# Designing an antibody Fv against PqqD

The target is PqqD, the pyrroloquinoline quinone biosynthesis peptide chaperone from Alphaproteobacteria.

Target sequence: MSAVPRFKRGVKFRFDTVRDVWIILAPEKLFMPDEIAVEILKLVDGARTTDSIVDDLACRFDAPRETIANDVVAVLEDLSLRGAIQL

Starting heavy (HC) and light (LC) variable domains, each numbered sequentially: VH: EVQLVESGGGLVKPGGSLRLSCAASGFTFSLSIMHWVRQAPGKGLEWVSSITSVAGSTYYADSVKGRFTISRDNSGNSLFLQMNSLRVEDTAVYYCARKPRFVVELTPDDNFFNWGQGTLVTVSS VL: QSVLTQTPSASGTPGQRVTISCSGSRSNRGYLSVYWFQQFPGAAPQLLIYRNKIRPSGVPARFSGSKSDTSASLAISGLRSEDEAHYYCAAYDISRSEFVFGGGTKVTVL

Computed backbone of the complex, before any changes:
């Protein structure tokens, strides 16, 4: 969990004021993450390690670290396979 | 279209066991968080259990912890609930439910939550 | 365990606006977004609202959702007899890793 995730070139994660939700804007498609994935993606800054993201979320939500780690890894791996995030 | 079809409900005596199944289609099953939700006759909805997509982490309501086991077979697009040591208060319709992690525009599936039709479990002497 | 509180019933005549509230026993910090489900007698629940206020395809515009720091609301404008059903709010409690339902509100059309 030492990887430093970052959004790939041409991919934006932003709040869409028209839809009033966070979105991932990729070259040919738009993803709307669920509420858990949004909180993970807010911490993807190209500087935080995956482990640091897990620690932050587990602390903020007072949640079991293993549960948060499984969710974080699953979200980041899915988005890597979809070409949105570089690990 | 998303379809979730529950089966395995029936009548069982207290202390008995049942195994519920949910056959899934119309979405990438392995990437969805899956849930069991139950509803006792004349009562509201109660979350029972969840299983995550990749690692298969499992979560249970306190009322069923230690007695129920959720599992999934991603190659067979199936969700299961093994219910042991059944009690009268477990009598309910049991629903299979799907919560996707991402909704992709330009696909037919734009919902963040889908339900099956339910299967009735009756625990009675 | 976390609890979402709804009043048990609400009523109105055709054409009226009915509002259903949903509040948590804790601050909304643990509930990132709210879902609303509609359930007709003898049928499975159906998704009505997700992400506090977004309607999936096929849900009429007369259904609207909102959320504040302390509560969430579902409004039904232009009430119709076919809206008579039970309505449940729900949320995911990330700190407990559980999905939580409100107790439900029976809407009666007079």
């Amino acid at each position: 969990m030492s990887a430093v995730p970052r959004f790939k070139r041409g991919v934006k994660f932003r709040f869409d004021t028209v839809r009033d939700v966070w979105i991932i804007l990729a070259p040919e498609k738009l993803f709307m993450p669920d509420e858990i994935a949004v909180e993970i993606l807010k911490l993807v800054d190209g500087a935080r390690t995956t482990d640091s993201i897990v620690d932050d979320l587990a602390c903020r939500f007072d949640a079991p670290r293993e549960t948060i780690a499984n969710d974080v890894v699953a979200v980041l791996e899915d988005l890597s396979l979809r070409g949105a995030i570089q690990l | 279209e998303v379809q979730l079809v529950e089966s395995g409900g029936g009548l069982v005596k207290p202390g008995g066991s049942l195994r519920l199944s949910c056959a899934a289609s119309g979405f990438t099953f392995s990437l969805s968080i899956m849930h069991w939700v139950r509803q006792a006759p004349g009562k509201g909805l109660e979350w029972v259990s969840s299983i995550t997509s990749v690692a298969g982490s499992t979560y249970y309501a306190d009322s069923v912890k230690g007695r129920f086991t959720i599992s999934r077979d991603n190659s067979g697009n199936s969700l299961f609930l093994q219910m042991n040591s059944l009690r009268v208060e477990d009598t309910a319709v049991y629903y299979c439910a799907r919560k996707p992690r991402f909704v992709v525009e330009l696909t037919p599936d734009d919902n963040f939550f889908n339900w099956g039709q339910g299967t009735l479990v009756t625990v009675s002497s | 365990q976390s609890v979402l509180t709804q009043t048990p019933s609400a009523s109105g005549t055709p054409g009226q606006r009915v509002t259903i509230s949903c509040s948590g026993s804790r601050s909304n910090r643990g509930y990132l977004s709210v879902y609303w489900f509609q359930q007709f007698p003898g049928a499975a629940p159906q998704l009505l609202i997700y992400r506090n206020k977004i309607r999936p395809s096929g849900v009429p515009a007369r259904f609207s959702g909102s959320k504040s720091d302390t509560s969430a609301s579902l409004a039904i404008s232009g009430l119709r007899s076919e809206d008579e059903a039970h309505y449940y709010c729900a949320a995911y409690d990330i700190s407990r890793s559980e999905f939580v339902f409100g107790g439900g509100t029976k809407v009666t059309v007079l």

All structures and binding outcomes here are computer predictions, not measurements.

## Trial 1: HC F102→I and LC I94→H

With HC F102→I in CDR-H3 and LC I94→H in CDR-L3, predicted affinity is higher than for the starting design. The phenylalanine lies against target P33, A37, D78 and L79. The smaller isoleucine keeps P33 and L79 and reaches F31, a largely nonpolar patch. LC H94 stays against target I36 but gives up F61. This trial alone cannot divide the credit, and both swaps go forward in the current lead.

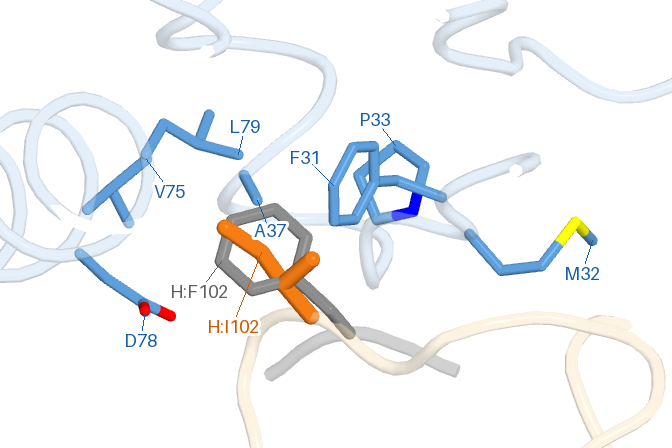
HC F102→I near target F31, P33, A37 and L79, with the old side chain gray, the new one orange and target residues blue. Each close-up shows one of several predicted models, with close polar atoms joined by dashes; only those that persist from model to model count as bonds in the text.

## Trial 2: HC I102→F

Restoring phenylalanine with HC I102→F is predicted to be very harmful. The ring regains target A37 and D78 but loses F31. Nearby, HC R101 stops resting against target D34 and I36, and HC F112 leaves P33. The compact isoleucine probably lets the rest of the loop seat better, and it stays.

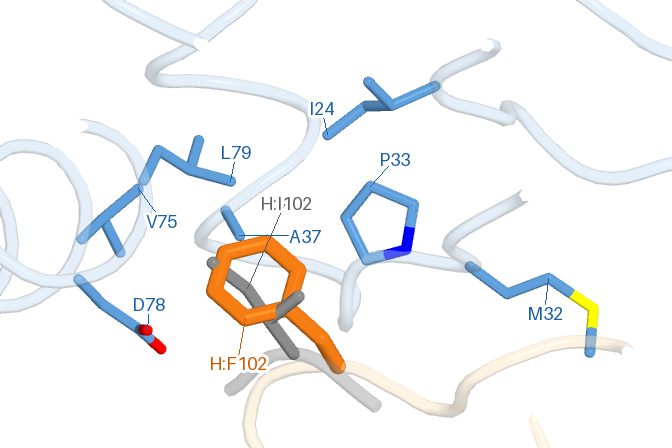
HC I102→F among target P33, A37, D78 and L79.

## Trial 3: HC R101→G

After HC R101→G in CDR-H3, predicted affinity is much lower. The arginine forms salt bridges with target D34 and D71, makes a backbone hydrogen bond with D34, and lies along I36 and V75. Glycine only grazes D34. The binder repositions, losing the hydrogen bonds from HC Y59 to target T67 and from HC V103 to target M32. This suggests that the long, positive side chain anchors the loop.

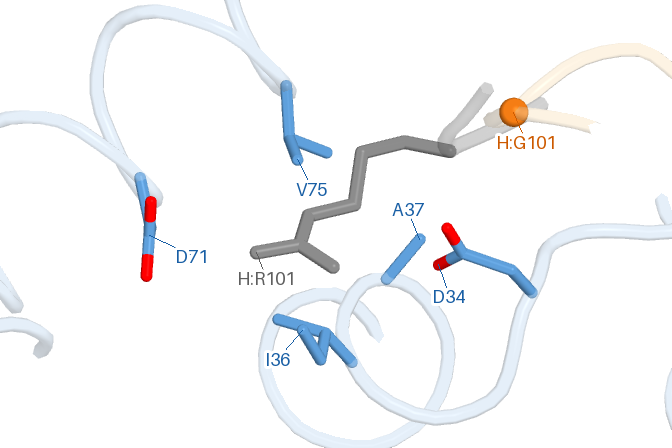
HC R101→G beside target D34, I36, D71 and V75.

## Trial 4: HC I102→K

The swap HC I102→K is predicted to be harmful. Lysine abandons the nonpolar patch and takes over the salt bridges to target D34 and D71 as the binder moves. HC R101 is displaced toward target D78, where it finds a salt bridge but also sits near the like charge of R82. The added positive charge seems to compete for a site that is already served.

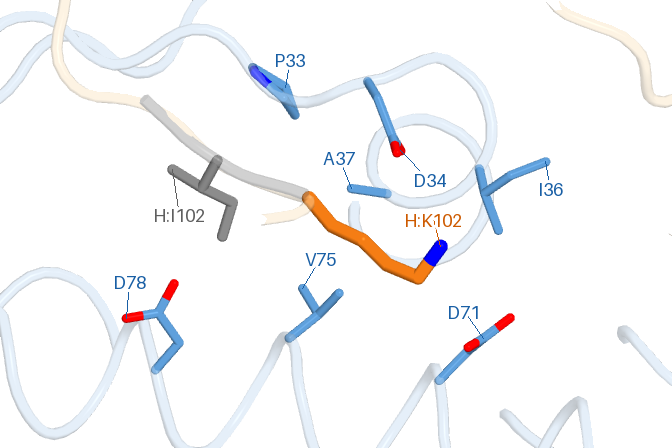
HC I102→K with target P33, D34, D71 and V75.

## Trial 5: HC R101→N

Predicted affinity is far lower with HC R101→N. Asparagine is short and neutral, so it cannot replace the salt bridges, and it merely brushes target D78 and R82. The binding arrangement changes again, with HC I102 leaving target F31 and L79 for D34 and V75. As with glycine, the likely problem is lost reach and charge.

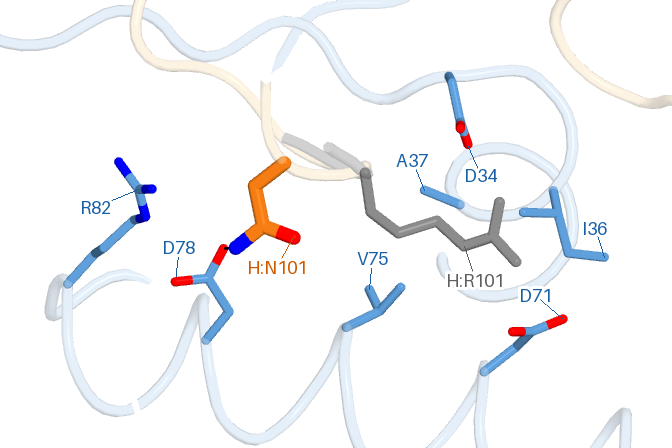
HC R101→N with target D34, D71, D78 and R82.

## Trial 6: HC Y59→V, HC E105→D and HC F112→Q

Together, HC Y59→V, HC E105→D and HC F112→Q are predicted to be harmful. In CDR-H2, valine has no hydroxyl to hydrogen bond with target T67. In CDR-H3, the shorter D105 keeps the backbone hydrogen bond to target L30 but loses the salt bridge to R19. Q112 gives up the ring's contact with target P33 and D34 and scarcely meets M32. Any of these losses could contribute.

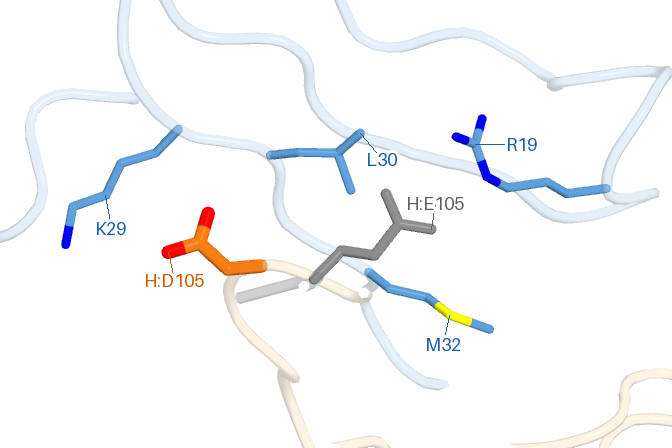
HC E105→D near target R19, K29, L30 and M32.

## Trial 7: HC S57→L

With HC S57→L in CDR-H2, predicted affinity is higher. The serine makes only glancing contact with target N70, whereas leucine extends to rest against E66. HC V54 and A55 also gain backbone hydrogen bonds to target N70. The larger side chain may help settle this loop against the target's helix. L57 joins the current lead.

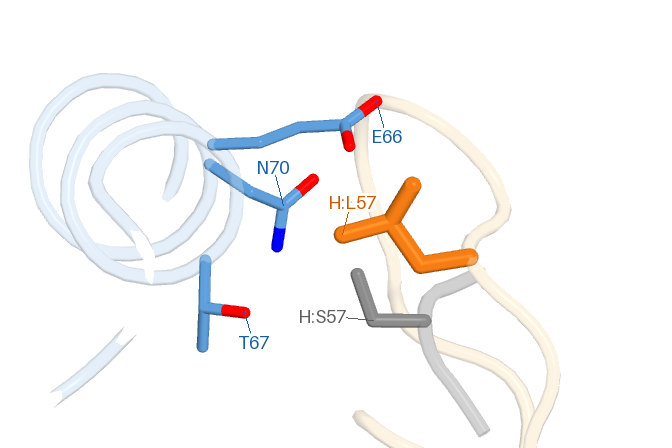
HC S57→L beside target E66, T67 and N70.

## Trial 8: HC T28→P

The CDR-H1 swap HC T28→P is predicted to be harmful. Neither residue touches the target consistently, and although HC I102 loses contact with target R82, the contacts offer no clear explanation. Proline restricts the backbone, so an indirect effect on loop shape is possible.

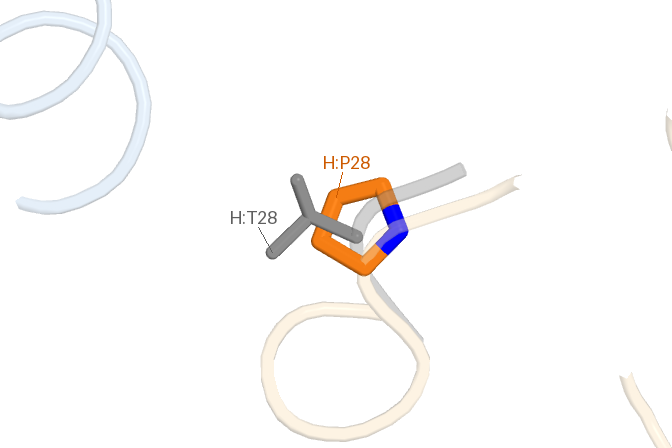
HC T28→P, with no target residue close enough to draw.

## Trial 9: HC S53→H, HC L57→Q and LC Y35→I

Combining HC S53→H, HC L57→Q and LC Y35→I leaves predicted affinity much lower. In CDR-H2, H53 presses against target A74, which serine hardly reaches, and Q57 keeps the contact with E66. LC I35 loses the tyrosine's faint contact with target E35. Meanwhile HC V54 loses its hold on target N70, V73 and A74. The histidine may crowd out its neighbor, though no swap is tested alone here.

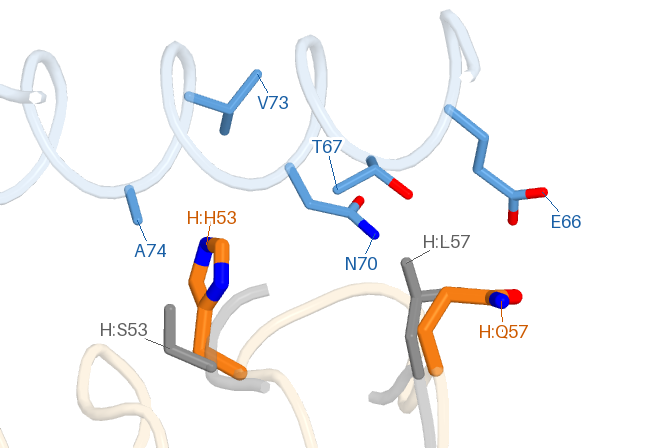
HC L57→Q and HC S53→H along target E66, N70, V73 and A74.

## Trial 10: HC I102→F and LC S33→G

The pairing of HC I102→F with LC S33→G is predicted to be strongly harmful. Phenylalanine picks up target I24, A37 and D78, but loses F31 and the backbone hydrogen bond to R82. In CDR-L1, glycine removes the serine's hydrogen bond to target E35. Since F102 alone brings a large predicted loss in trial 2, the glycine's share is unknown.

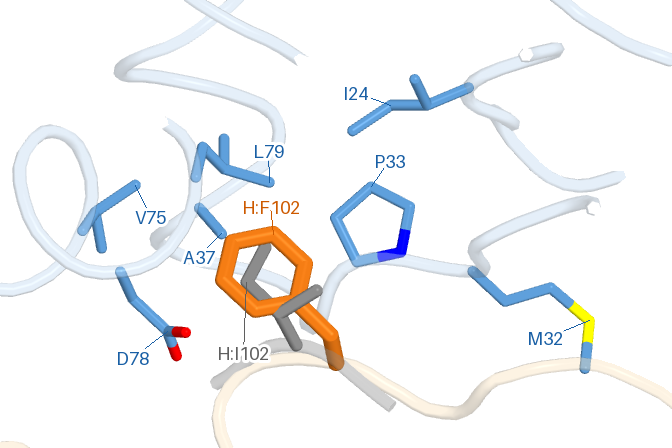
HC I102→F among target I24, P33, A37, D78 and L79.

## Trial 11: HC S53→R and HC F112→Y

HC S53→R with HC F112→Y gives a much lower predicted affinity. Like histidine, R53 lies against target A74 while HC V54 loses N70, V73 and A74. Y112 retains target M32 but not P33 or D34. The repeated pattern hints that position 53 has little room for bulk, but the tyrosine could also be responsible.

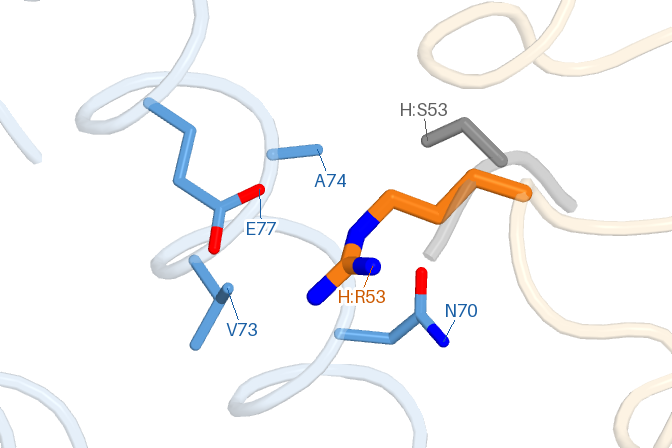
HC S53→R near target N70, V73, A74 and E77.

## Trial 12: HC G56→T, LC Y35→F and LC S95→K

As a set, HC G56→T, LC Y35→F and LC S95→K are predicted to be very harmful. HC T56 adds a hydrogen bond to target N70, and LC K95 trades contact with target A63 for a salt bridge to D62. However, LC F35 has no lasting target contact, and HC V54 again comes away from the helix. Replacing glycine may strain the CDR-H2 turn. Whatever the cause, new polar contacts do not guarantee a better prediction.

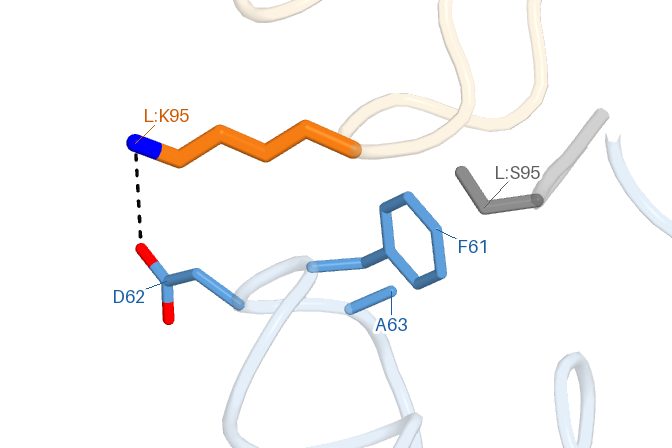
LC S95→K near target F61, D62 and A63, with the old binder overlaid on the new pose.

## Trial 13: HC A55→S, HC R101→G and HC I102→F

Predicted affinity is far lower after HC A55→S, HC R101→G and HC I102→F. S55 loses the alanine's backbone hydrogen bond to target N70. The binder rearranges, and F102 moves into the site vacated by arginine, against target D34, I36, D71 and V75. A ring can fill that space but cannot balance its negative charges. Both CDR-H3 swaps are predicted to be harmful individually, so little can be inferred about S55.

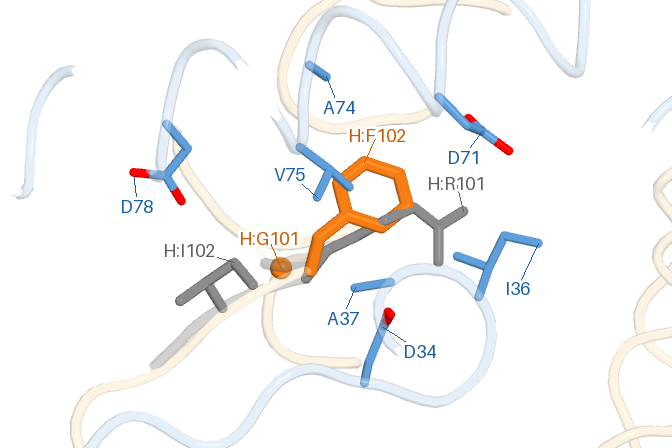
HC I102→F and HC R101→G with target D34, I36, D71 and V75.

## Trial 14: LC H94→I

On its own, the reversal LC H94→I is predicted to be harmful. In the current lead, histidine hydrogen bonds to target E35 while touching I36. Isoleucine adds nonpolar contact with target F61 and I68 but cannot make that bond, and HC V54 also loses its bond to target N70. A polar partner for E35 appears to matter more than the extra packing, so H94 stays.

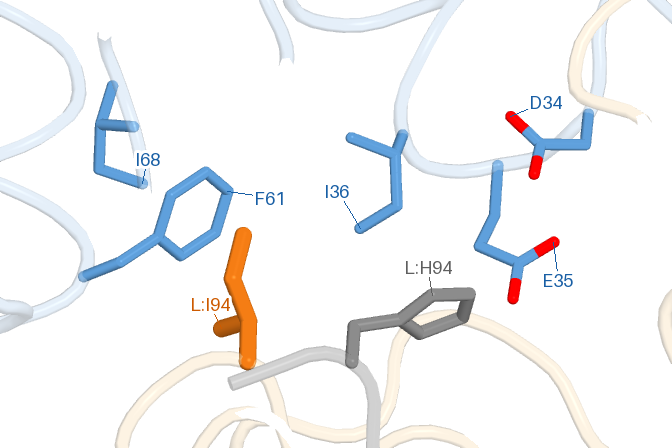
LC H94→I beside target E35, I36, F61 and I68.

## Trial 15: HC L31→V, HC I33→T and HC T52→S

The combination of HC L31→V, HC I33→T and HC T52→S is predicted to be helpful. In CDR-H1, V31 keeps target D78 and adds E77, while position 33 has no stable target contact before or after. In CDR-H2, S52 hydrogen bonds to target N70, which threonine only skims. Smaller side chains may allow a closer fit, despite HC R98 now approaching the like charge of target R82. No swap can be credited individually, and all three are kept.

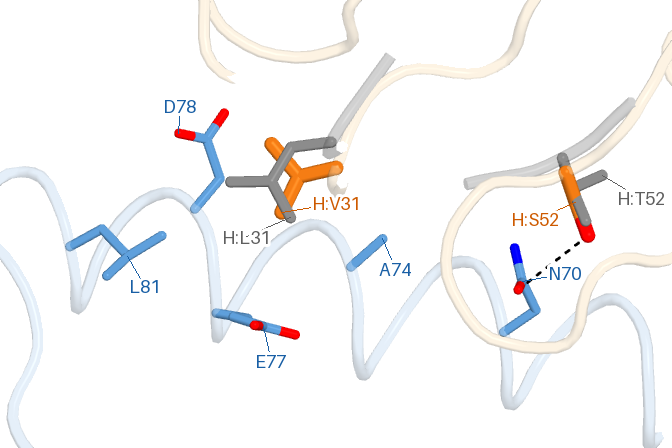
HC L31→V and HC T52→S near target N70, A74, E77 and D78.

## The final design

The design from trial 15 is the best overall, with a confidently modelled interface and much higher predicted affinity than the start. It carries HC L31→V, I33→T, T52→S, S57→L and F102→I, plus LC I94→H.

Final sequences: VH: EVQLVESGGGLVKPGGSLRLSCAASGFTFSVSTMHWVRQAPGKGLEWVSSISSVAGLTYYADSVKGRFTISRDNSGNSLFLQMNSLRVEDTAVYYCARKPRIVVELTPDDNFFNWGQGTLVTVSS VL: QSVLTQTPSASGTPGQRVTISCSGSRSNRGYLSVYWFQQFPGAAPQLLIYRNKIRPSGVPARFSGSKSDTSASLAISGLRSEDEAHYYCAAYDHSRSEFVFGGGTKVTVL

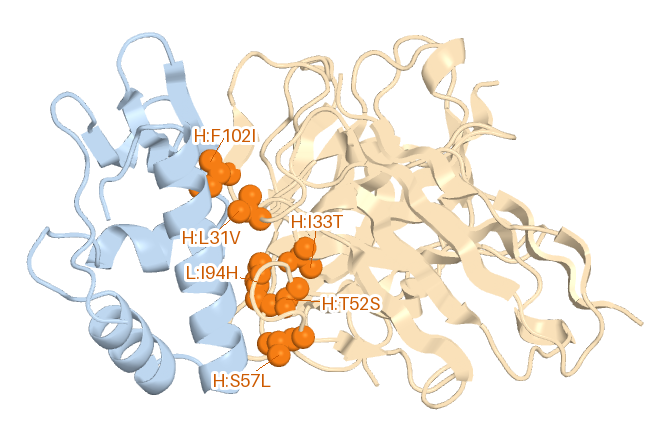
The whole final complex, with the target pale blue, the binder pale orange and side chains that differ from the start as orange spheres.

## What PqqD wants from a binder

The predictions favor an interface centered on CDR-H3. HC 101 needs a long, positive side chain to meet target D34 and D71, and arginine far outperforms glycine or asparagine. HC 102 prefers the compact, nonpolar isoleucine against target F31, P33 and L79, rather than phenylalanine or lysine. HC V103 and E105 add backbone hydrogen bonds to target M32 and L30.

Along the target's helix, the predictions favor leucine over serine at HC 57, against E66, with the CDR-H2 backbone hydrogen bonded to N70. At LC 94 they favor histidine, which can bond to target E35 while covering I36.

Evidence from combined swaps is weaker, but it supports keeping HC 52, 53 and 56 small and retaining HC Y59, E105 and F112. The predictions also argue against proline at HC 28, and against added contacts that come at the cost of HC R101's place between the aspartates or HC V54's seat on the helix.